Scientist: The target is NAD(P)H-dependent oxidoreductase subunit E from Murdochiella: MKVKICTGTRCVFYGADNILDNVTDLKESLYEYPSVPEGADFEIELCSCDGTCKTSEKRIAPVVTIDGEKMTKATSPQVMERILDGLQEEE

The starting nanobody, numbered sequentially rather than by an antibody scheme, is: QVQLVESGGGLVQAGGSLRLSCAASGRIFLVSDQGWFRQAPGKERESVAAIDLSDGSTHYADSVKGRFTISRDNSKNTVYLQMNSLKPEDTAVYYCAAWVLGVKRGPRLIYYWGQGTQVTVSS

Co-folded model of the target and the binder:
């Protein structure tokens, strides 16, 4: 599993810093989740915001991409739930 | 370390203007972004405006768009918030912030904060 978090200024402005903080904490504490298979892990990738969200008439920030699936207006609970669901399926 | 000092707050009538300044000192080359945040009594701190220090692009909360302008004077290491058409709901403590990506204990943003300046808008 690869979790890509946009850390561009606009995404941070709309809360990507909180998402990054919580996802980083989750990765460091996966062993505390009994529903997660032993040895399960994921990658955190950081990217800068491309020009797409600047040209969009509608705000899409923050943007998080998990295994190619893009989440717009992402929140920490949504991102963490998606990560945990994916790790539980890797049995 | 980076130190940020805000100035320019005060009491102003609705419809008036104020200009906030945020002077940066210390190892200012460490930060990639700066912004303004505000906190009204009994409310959570919210982002107001931000500037990308690398390309100069700016971002604003919807509630201030068209009324507030963030800008930077690189020669003075100072970021400004020009606040026009002020409303009573703009009353808050305004904080300057700067941040950078840190990686030592996993990826996180590291913030430097000013002490805040009070803005009060009377009707």
């Amino acid at each position: 599993m690869k979790v890509k978090i946009c850390t561009g200024t606009r995404c941070v402005f709309y809360g990507a810093d909180n998402i990054l903080d919580n996802v980083t904490d989750l990765k460091e504490s996966l062993y505390e989740y009994p529903s997660v298979p032993e040895g399960a892990d994921f990658e955190i990738e950081l990217c800068s915001c491309d020009g797409t969200c600047k040209t969009s008439e509608k705000r899409i920030a923050p943007v998080v991409t998990i295994d190619g699936e893009k989440m717009t207006k992402a929140t920490s609970p949504q991102v963490m739930e998606r990560i945990l669901d994916g790790l539980q399926e890797e049995e | 370390q980076v130190q940020l000092v805000e100035s320019g707050g005060g009491l102003v009538q609705a419809g008036g203007s104020l200009r906030l300044s945020c002077a940066a000192s210390g190892r200012i080359f460490l930060v990639s972004d700066q912004g303004w945040f505000r906190q009204a009594p009994g409310k959570e701190r919210e982002s107001v405006a931000a500037i990308d220090l690398s390309d100069g692009s700016t971002h604003y909360a919807d509630s201030v768009k068209g009324r507030f302008t963030i800008s930077r004077d690189n020669s003075k290491n100072t970021v400004y918030l020009q606040m026009n058409s002020l409303k009573p709901e703009d009353t808050a403590v305004y904080y300057c912030a700067a941040w950078v990506l840190g990686v030592k204990r996993g990826p996180r943003l590291i913030y430097y904060w000013g002490q805040g300046t009070q803005v009060t808008v009377s009707s």

Colleague: Every structure and verdict here comes from computation, with no measured affinity behind it.

Scientist: Is Ser32→Lys + Tyr111→Phe bad news for binding? The binder's Ser32, in CDR1, has no steady contact, while Tyr111, in CDR3, hydrogen-bonds to and packs against target Asp17.

Colleague: No, it's predicted to be good news, and this becomes the current lead. Phe111 keeps the packing without the hydrogen bond, and Lys32 makes no steady contact. The hydroxyl seems dispensable, though neither edit can be credited alone.

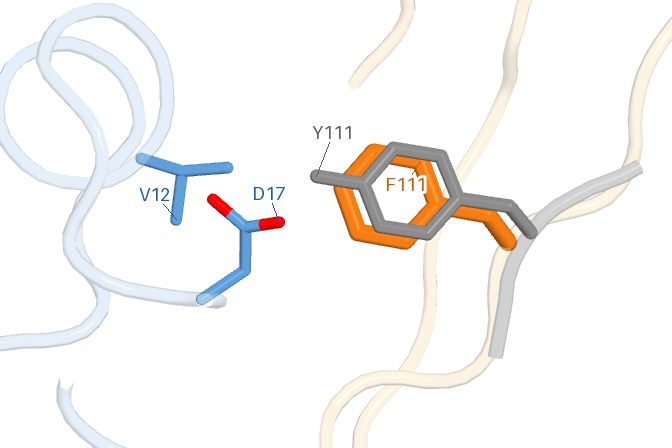
Tyr111→Phe beside target Val12 and Asp17, with the old side chain gray, the new one orange and target residues blue. Dashes in these pictures mark polar contacts in a single prediction; the text counts only contacts that most of the models share.

Scientist: Does Ala50→Arg + Asp52→Ser + His59→Tyr + Gly106→Ala at least match the current lead? In CDR2, Ala50 meets target Phe13, Asp52 hydrogen-bonds to Thr9, and His59 contacts Thr9 and Arg10. CDR3's Gly106 grazes target Thr24 and Glu28.

Colleague: No, it's predicted to fall far short, with no reliable binding pose. Arginine may be too bulky beside target Phe13, but any of the edits could be responsible.

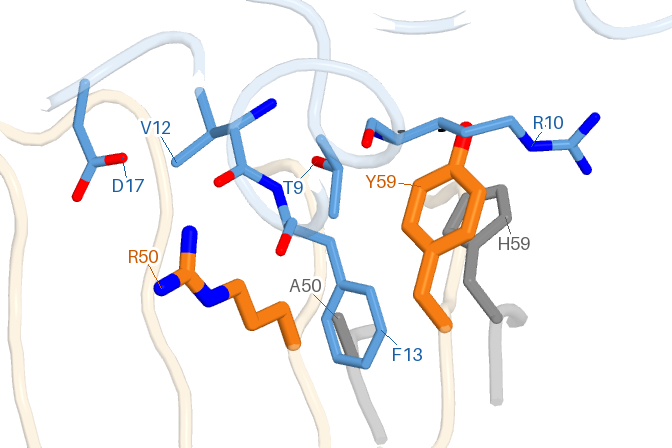
His59→Tyr and Ala50→Arg near target Thr9, Arg10 and Phe13.

Scientist: CDR3's Trp99 rests on target Val12. Is binding preserved, improved or reduced by Trp99→Thr?

Colleague: Reduced, in the prediction. Thr99 only brushes target Val12 and Phe13. Binder Lys32 and Phe37 gain contacts, but Ser47 loses its hydrogen bond to the target's Phe13 backbone, and Asp52 and Pro107 lose some packing. Removing the large ring seems to shift the fit.

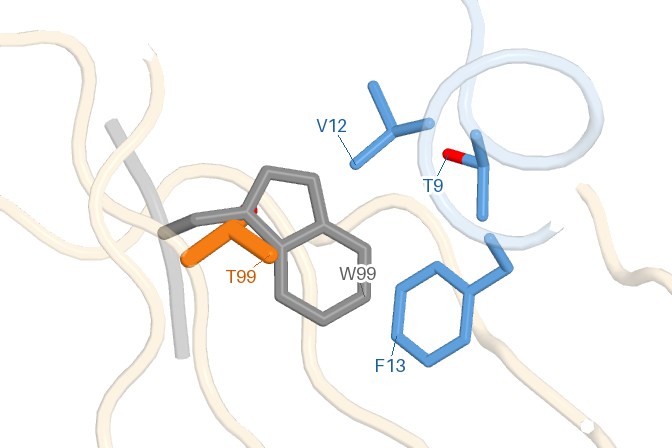
Trp99→Thr near target Thr9, Val12 and Phe13.

Scientist: How does Leu109→Ile affect binding? That CDR3 leucine lies against target Val12 and Asp17.

Colleague: Positively, by prediction, making this the current lead. Ile109 keeps both contacts and adds target Thr7 and Leu20, while binder Phe111 now reaches Val12. Isoleucine branches closer to the backbone, which probably suits this largely nonpolar patch.

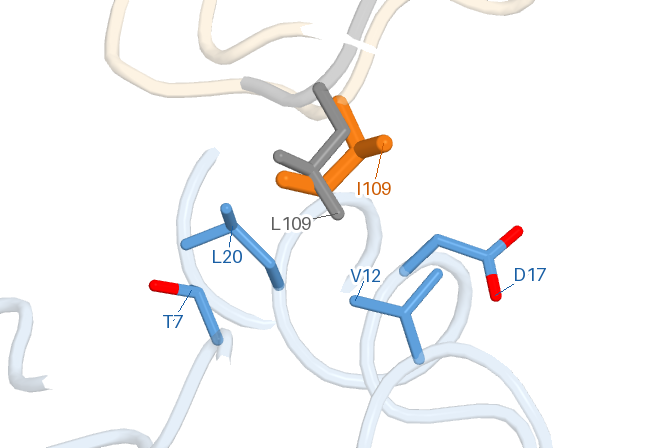
Leu109→Ile among target Thr7, Val12, Asp17 and Leu20.

Scientist: Is His59→Ile + Leu101→Lys + Gly106→Ser + Phe111→Ser harmful or helpful? On the target, His59 touches Thr9 and Arg10, CDR3's Leu101 touches Leu46, Gly106 skims Thr24 and Glu28, and Phe111 covers Val12 and Asp17.

Colleague: Harmful, the prediction suggests. Ile59 packs against target Arg10, Phe13 and Tyr14, and Ser106 hydrogen-bonds to Glu28, but Lys101 and Ser111 hardly reach the target. The lost hydrophobic packing may outweigh the gains.

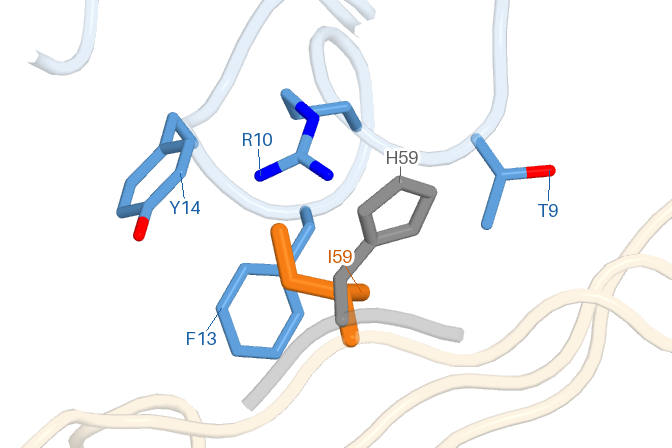
His59→Ile near target Thr9, Arg10, Phe13 and Tyr14.

Scientist: Is Leu30→Ile + Gln34→Met + Asp52→Asn + Ser57→Asp bad news? The first two, in CDR1, have no steady contacts. Asp52 bonds to and packs against target Thr9, and CDR2's Ser57 grazes Lys54.

Colleague: No, it's good news computationally, and becomes the current lead. Asn52 keeps the hydrogen bond, while Asp57 forms a salt bridge with target Arg10 and packs against Lys54. Ile30 and Met34 make no steady contact, and binder Arg108 loses its bridge to target Glu28. An acid between two basic residues plausibly helps, though the edits come together.

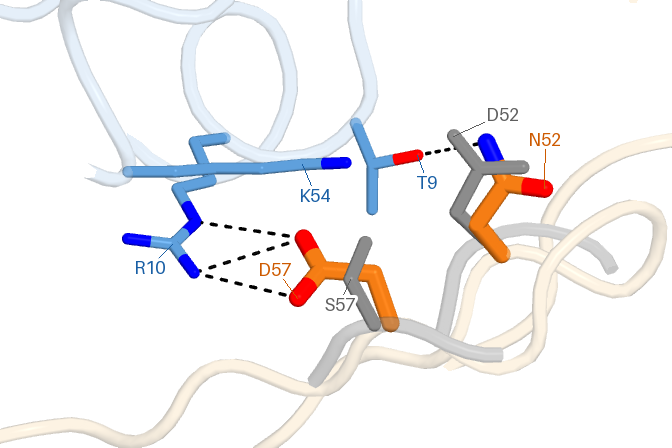
Asp52→Asn and Ser57→Asp near target Thr9, Arg10 and Lys54.

Scientist: Does Gly106→Glu + Phe111→Tyr clear the bar? Gly106 just brushes target Thr24, and Phe111 sits on Val12 and Asp17.

Colleague: No, predicted binding falls far below it. Tyr111 regains the hydrogen bond to target Asp17 but loses Val12. Glu106 packs against target Thr24 and Lys27, yet lies near Glu28, so charge repulsion may contribute.

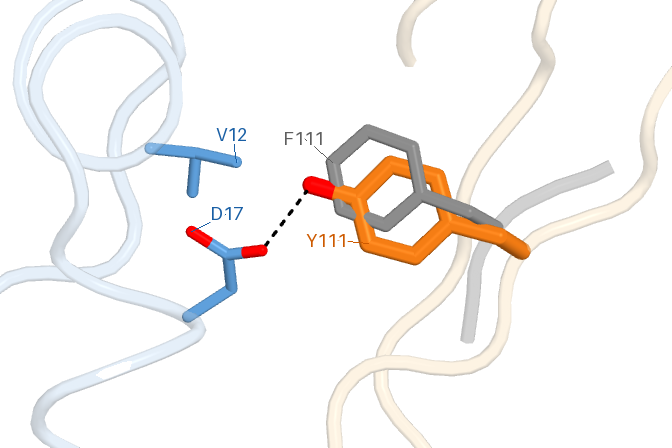
Phe111→Tyr beside target Val12 and Asp17.

Scientist: Is binding preserved, improved or reduced by Trp99→Thr + Arg105→Tyr? Trp99 contacts target Val12, while CDR3's Arg105 only skims Thr24 and Glu28.

Colleague: Greatly reduced, as modelled. Thr99 packs against target Val12 and Phe13, Tyr105 finds no steady partner, and binder Ser47 and Asn52 lose hydrogen bonds. Losing a positive charge near the target's acidic helix might matter.

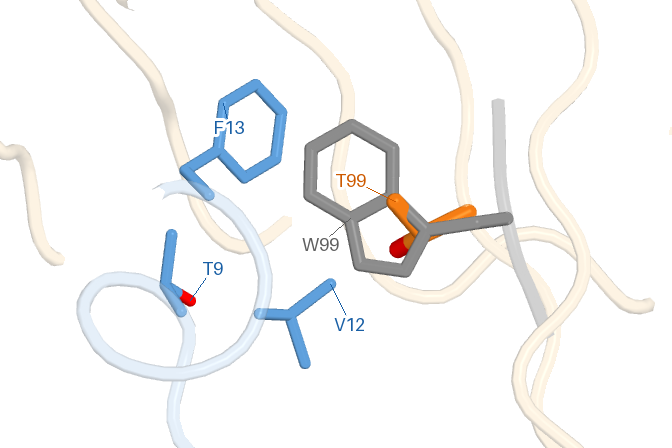
Trp99→Thr, from the paired edit, near target Thr9, Val12 and Phe13.

Scientist: And how does Trp99→Thr alone, replacing that ring on target Val12, affect the current lead?

Colleague: Hardly at all, by prediction, so the lead stays. The same hydrogen bonds go, but Thr99 contacts target Val12 and Phe13, binder Phe37 reaches Phe13, and Asp57 bridges to target Lys54. That bridge, unavailable to the earlier Ser57, may compensate. The comparison also points to Arg105→Tyr as the costly edit in the preceding pair.

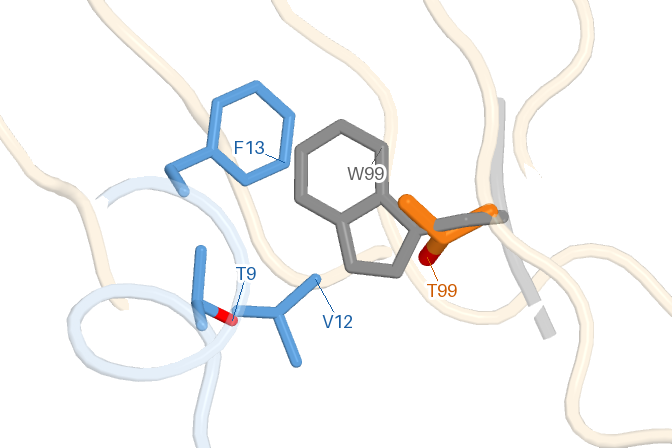
Trp99→Thr alone, near target Thr9, Val12 and Phe13.

Scientist: Leu101 packs against Leu46 on a target strand. Is Leu101→Thr harmful or helpful?

Colleague: Harmful, going by the prediction. Thr101 touches target Leu46 and Thr7, but binder Pro107 loses its backbone hydrogen bond to target Thr24, and Arg108 loses Asp21 and Thr24. Leucine may help hold the rest of CDR3 in position.

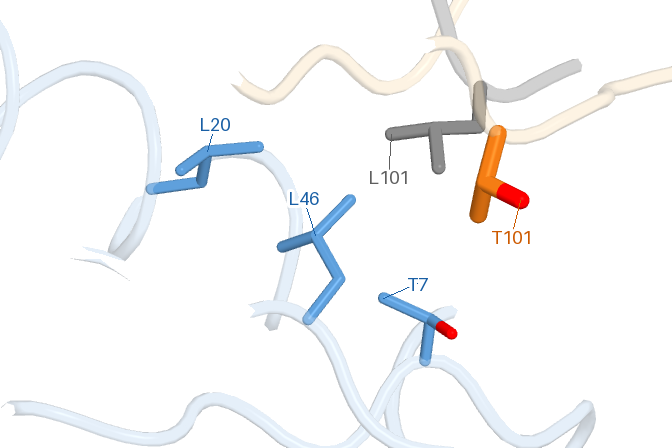
Leu101→Thr near target Thr7, Leu20 and Leu46.

Scientist: Is Asp57→Tyr bad news, given that Asp57 pairs with target Arg10 and leans on Lys54?

Colleague: It's predicted to be neither good nor bad, so the current lead stands. Tyr57 packs against target Thr9, Arg10 and Lys54, and that broad contact apparently makes up for the salt bridge.

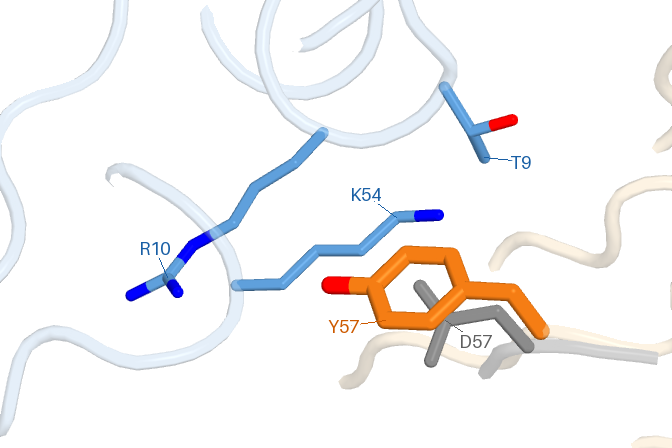
Asp57→Tyr near target Thr9, Arg10 and Lys54.

Scientist: Does Asp57→Gln, at that same spot by target Arg10 and Lys54, match the current lead?

Colleague: No, its predicted binding falls short. Gln57 makes no steady contact, and binder His59 loses its hydrogen bond and packing with target Tyr14. Glutamine offers neither a charge nor a ring, which may explain the drop.

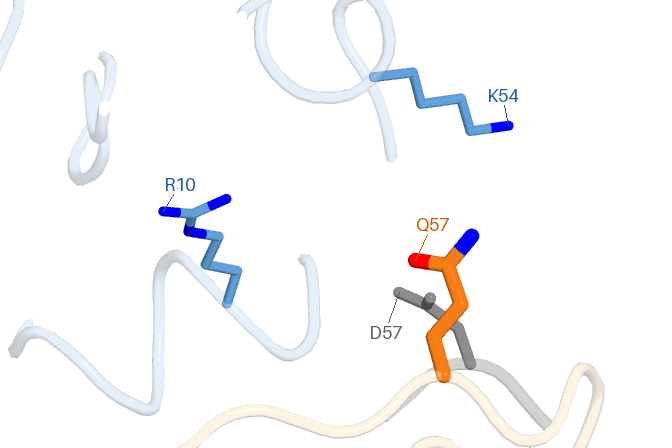
Asp57→Gln near target Arg10 and Lys54.

Scientist: Is binding preserved, improved or reduced by Arg108→Leu + Phe111→Tyr? CDR3's Arg108 bridges to target Asp21 and Asp25 and touches Thr24, while Phe111 covers Val12 and Asp17.

Colleague: Sharply reduced in the prediction, with no dependable pose. Leucine cannot pair with those acids, making it the likelier cause, since the starting design docks with Tyr111.

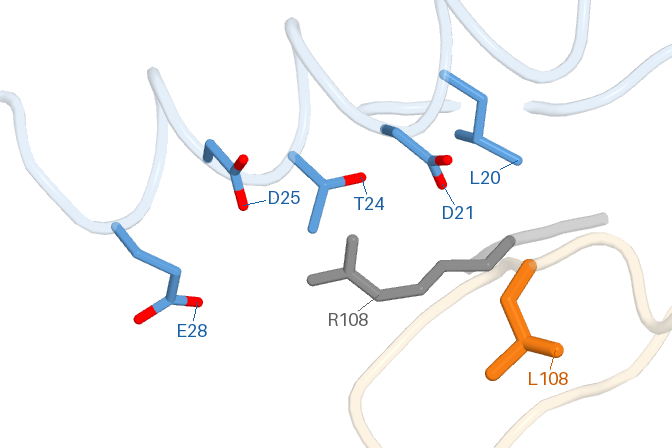
Arg108→Leu near target Asp21, Thr24, Asp25 and Glu28.

Scientist: How does Asp57→Glu affect binding? It lengthens the acid that contacts target Arg10 and Lys54.

Colleague: Negatively, as computed. Glu57 bridges to target Lys54 instead of Arg10, and binder His59 again loses target Tyr14. Charge alone seems insufficient: aspartate and tyrosine both engage Arg10, whereas glutamine and glutamate don't.

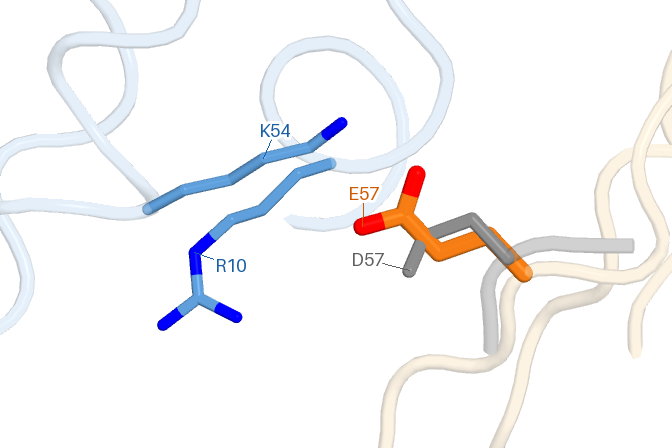
Asp57→Glu near target Arg10 and Lys54.

Scientist: Is Asp33→His + His59→Gln + Trp99→Tyr + Pro107→Phe harmful or helpful? On the target, CDR1's Asp33 bonds to Thr9, His59 contacts Arg10, Phe13 and Tyr14, and Trp99 meets Val12. CDR3's Pro107 rests on Leu20 and Ile44, its backbone bonding to Thr24.

Colleague: Very harmful, by prediction, and no trustworthy pose emerges. Replacing proline could reshape the loop, but with so many contacts altered the cause stays open.

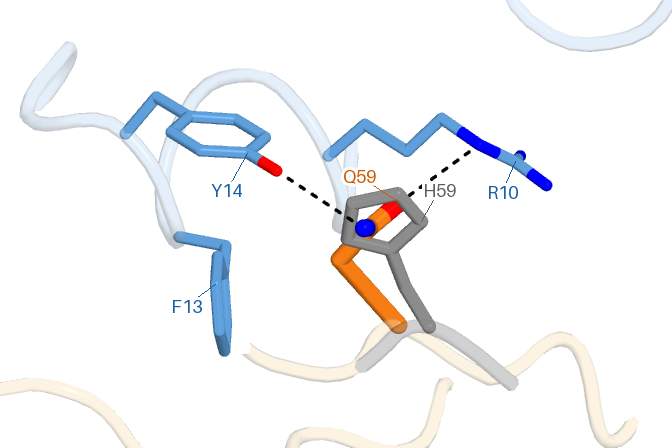
His59→Gln near target Arg10, Phe13 and Tyr14.

Scientist: Is Asp33→Gly + Asp55→Gly + Gly106→Gln + Phe111→Leu bad news? Asp33 bonds to target Thr9, CDR2's Asp55 pairs with Lys54, Gly106 grazes Thr24, and Phe111 touches Val12 and Asp17.

Colleague: Yes, very bad for predicted binding. Gln106 packs against target Thr24 and Lys27, but both glycines lose contact and Leu111 keeps only Asp17. Binder Asn52 and Asp57 also lose their bonds to target Thr9 and Arg10, suggesting that this polar network unravels.

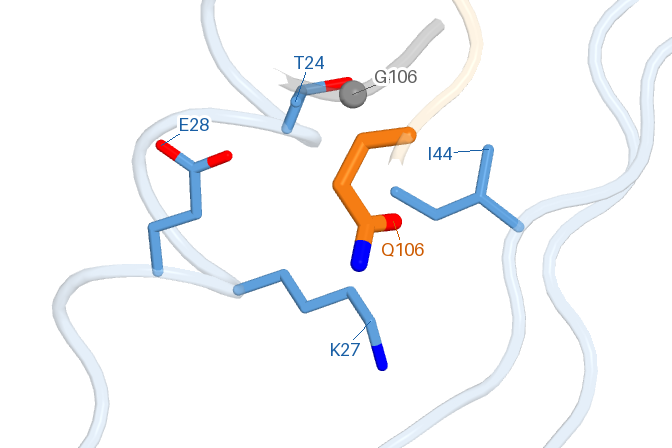
Gly106→Gln near target Thr24, Lys27, Glu28 and Ile44.

Scientist: Does Trp99→Ala, removing the ring from target Val12, clear the bar?

Colleague: Yes, it roughly matches the current lead in the prediction, without replacing it. Ala99 scarcely reaches Val12, and binder Ser47 and Asn52 lose hydrogen bonds. As with threonine, Phe37 gains target Phe13 and Asp57 bridges to Lys54, so tryptophan looks dispensable in this background.

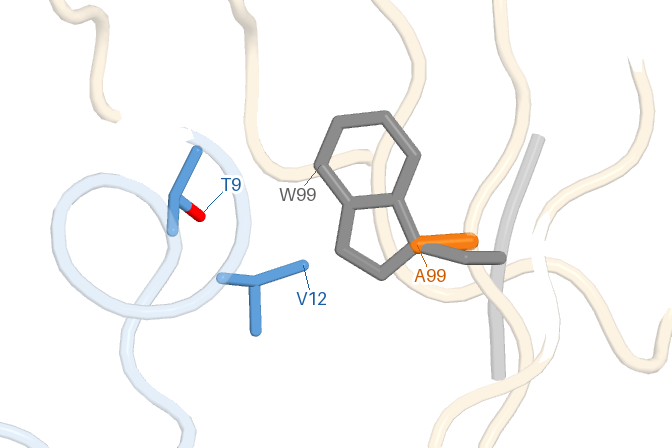
Trp99→Ala near target Thr9 and Val12.

Scientist: Is binding preserved, improved or reduced by Ala50→Gly + Asp55→Tyr + Arg105→Lys + Arg108→Lys? On the target, Ala50 touches Phe13, Asp55 pairs with Lys54, Arg105 skims Thr24 and Glu28, and Arg108 bridges Asp21 and Asp25.

Colleague: The prediction is a large reduction, with no credible pose. Lysine keeps the charge but may not span two acids as arginine does, and Tyr55 cannot form a salt bridge. No single edit can be blamed.

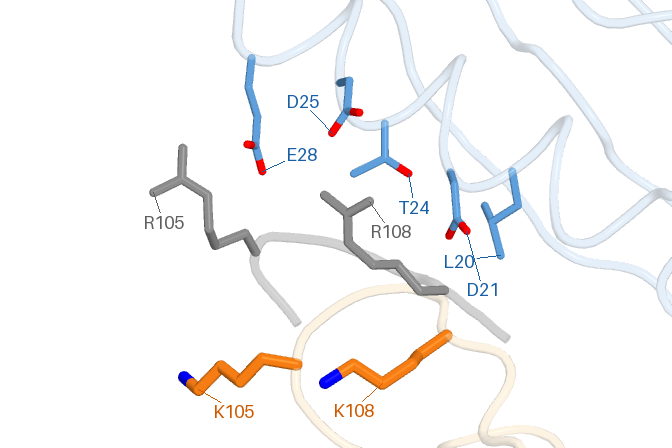
Arg108→Lys and Arg105→Lys near target Asp21, Thr24, Asp25 and Glu28.

Scientist: How does Asp55→Arg + His59→Arg + Leu101→Val + Phe111→Tyr affect binding? Their present target partners are, respectively, Lys54; Arg10, Phe13 and Tyr14; Leu46; and Val12 and Asp17.

Colleague: Very negatively, as modelled, and the pose is uncertain. The new arginines would face target Lys54 and Arg10, so repulsion is a reasonable guess.

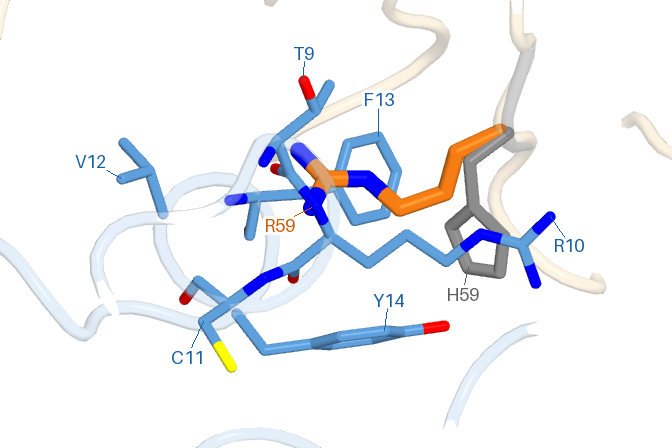
His59→Arg, laid onto the earlier design's pose, near target Arg10, Phe13 and Tyr14.

Scientist: Which design is best overall?

Colleague: The one carrying Leu30→Ile + Ser32→Lys + Gln34→Met + Asp52→Asn + Ser57→Asp + Leu109→Ile + Tyr111→Phe, predicted to bind far better than the start, with a confidently modelled interface: QVQLVESGGGLVQAGGSLRLSCAASGRIFIVKDMGWFRQAPGKERESVAAINLSDGDTHYADSVKGRFTISRDNSKNTVYLQMNSLKPEDTAVYYCAAWVLGVKRGPRIIFYWGQGTQVTVSS

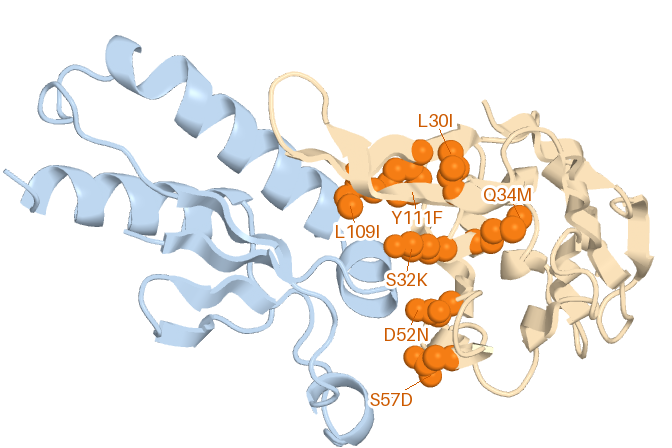
The final complex, with the target pale blue, the binder pale orange and side chains differing from the start as orange spheres.

Scientist: What does this target want from a binder?

Colleague: The predictions favor hydrophobic packing flanked by matched charges. In CDR3, that means Leu101 on target Leu46, Pro107 on Leu20 and Ile44, Ile109 and Phe111 around Val12, and Arg108 facing Asp21 and Asp25. Arg105 seems worth keeping despite its faint contact, while position 99 can be small in the final background.

Elsewhere, they favor hydrogen bonds from binder Asp33 and Asn52 to target Thr9, small Ser47 and Ala50 against Phe13, and His59 reaching Tyr14. Binder Asp55 complements target Lys54, and position 57 does best with aspartate or tyrosine against Arg10.

The predictions argue against glutamine or glutamate at binder position 57 and polar replacements for Leu101. Less certainly, since those edits come in groups, they also discourage replacing Arg108, putting positive charge near target Arg10 and Lys54, or placing an acid beside target Glu28.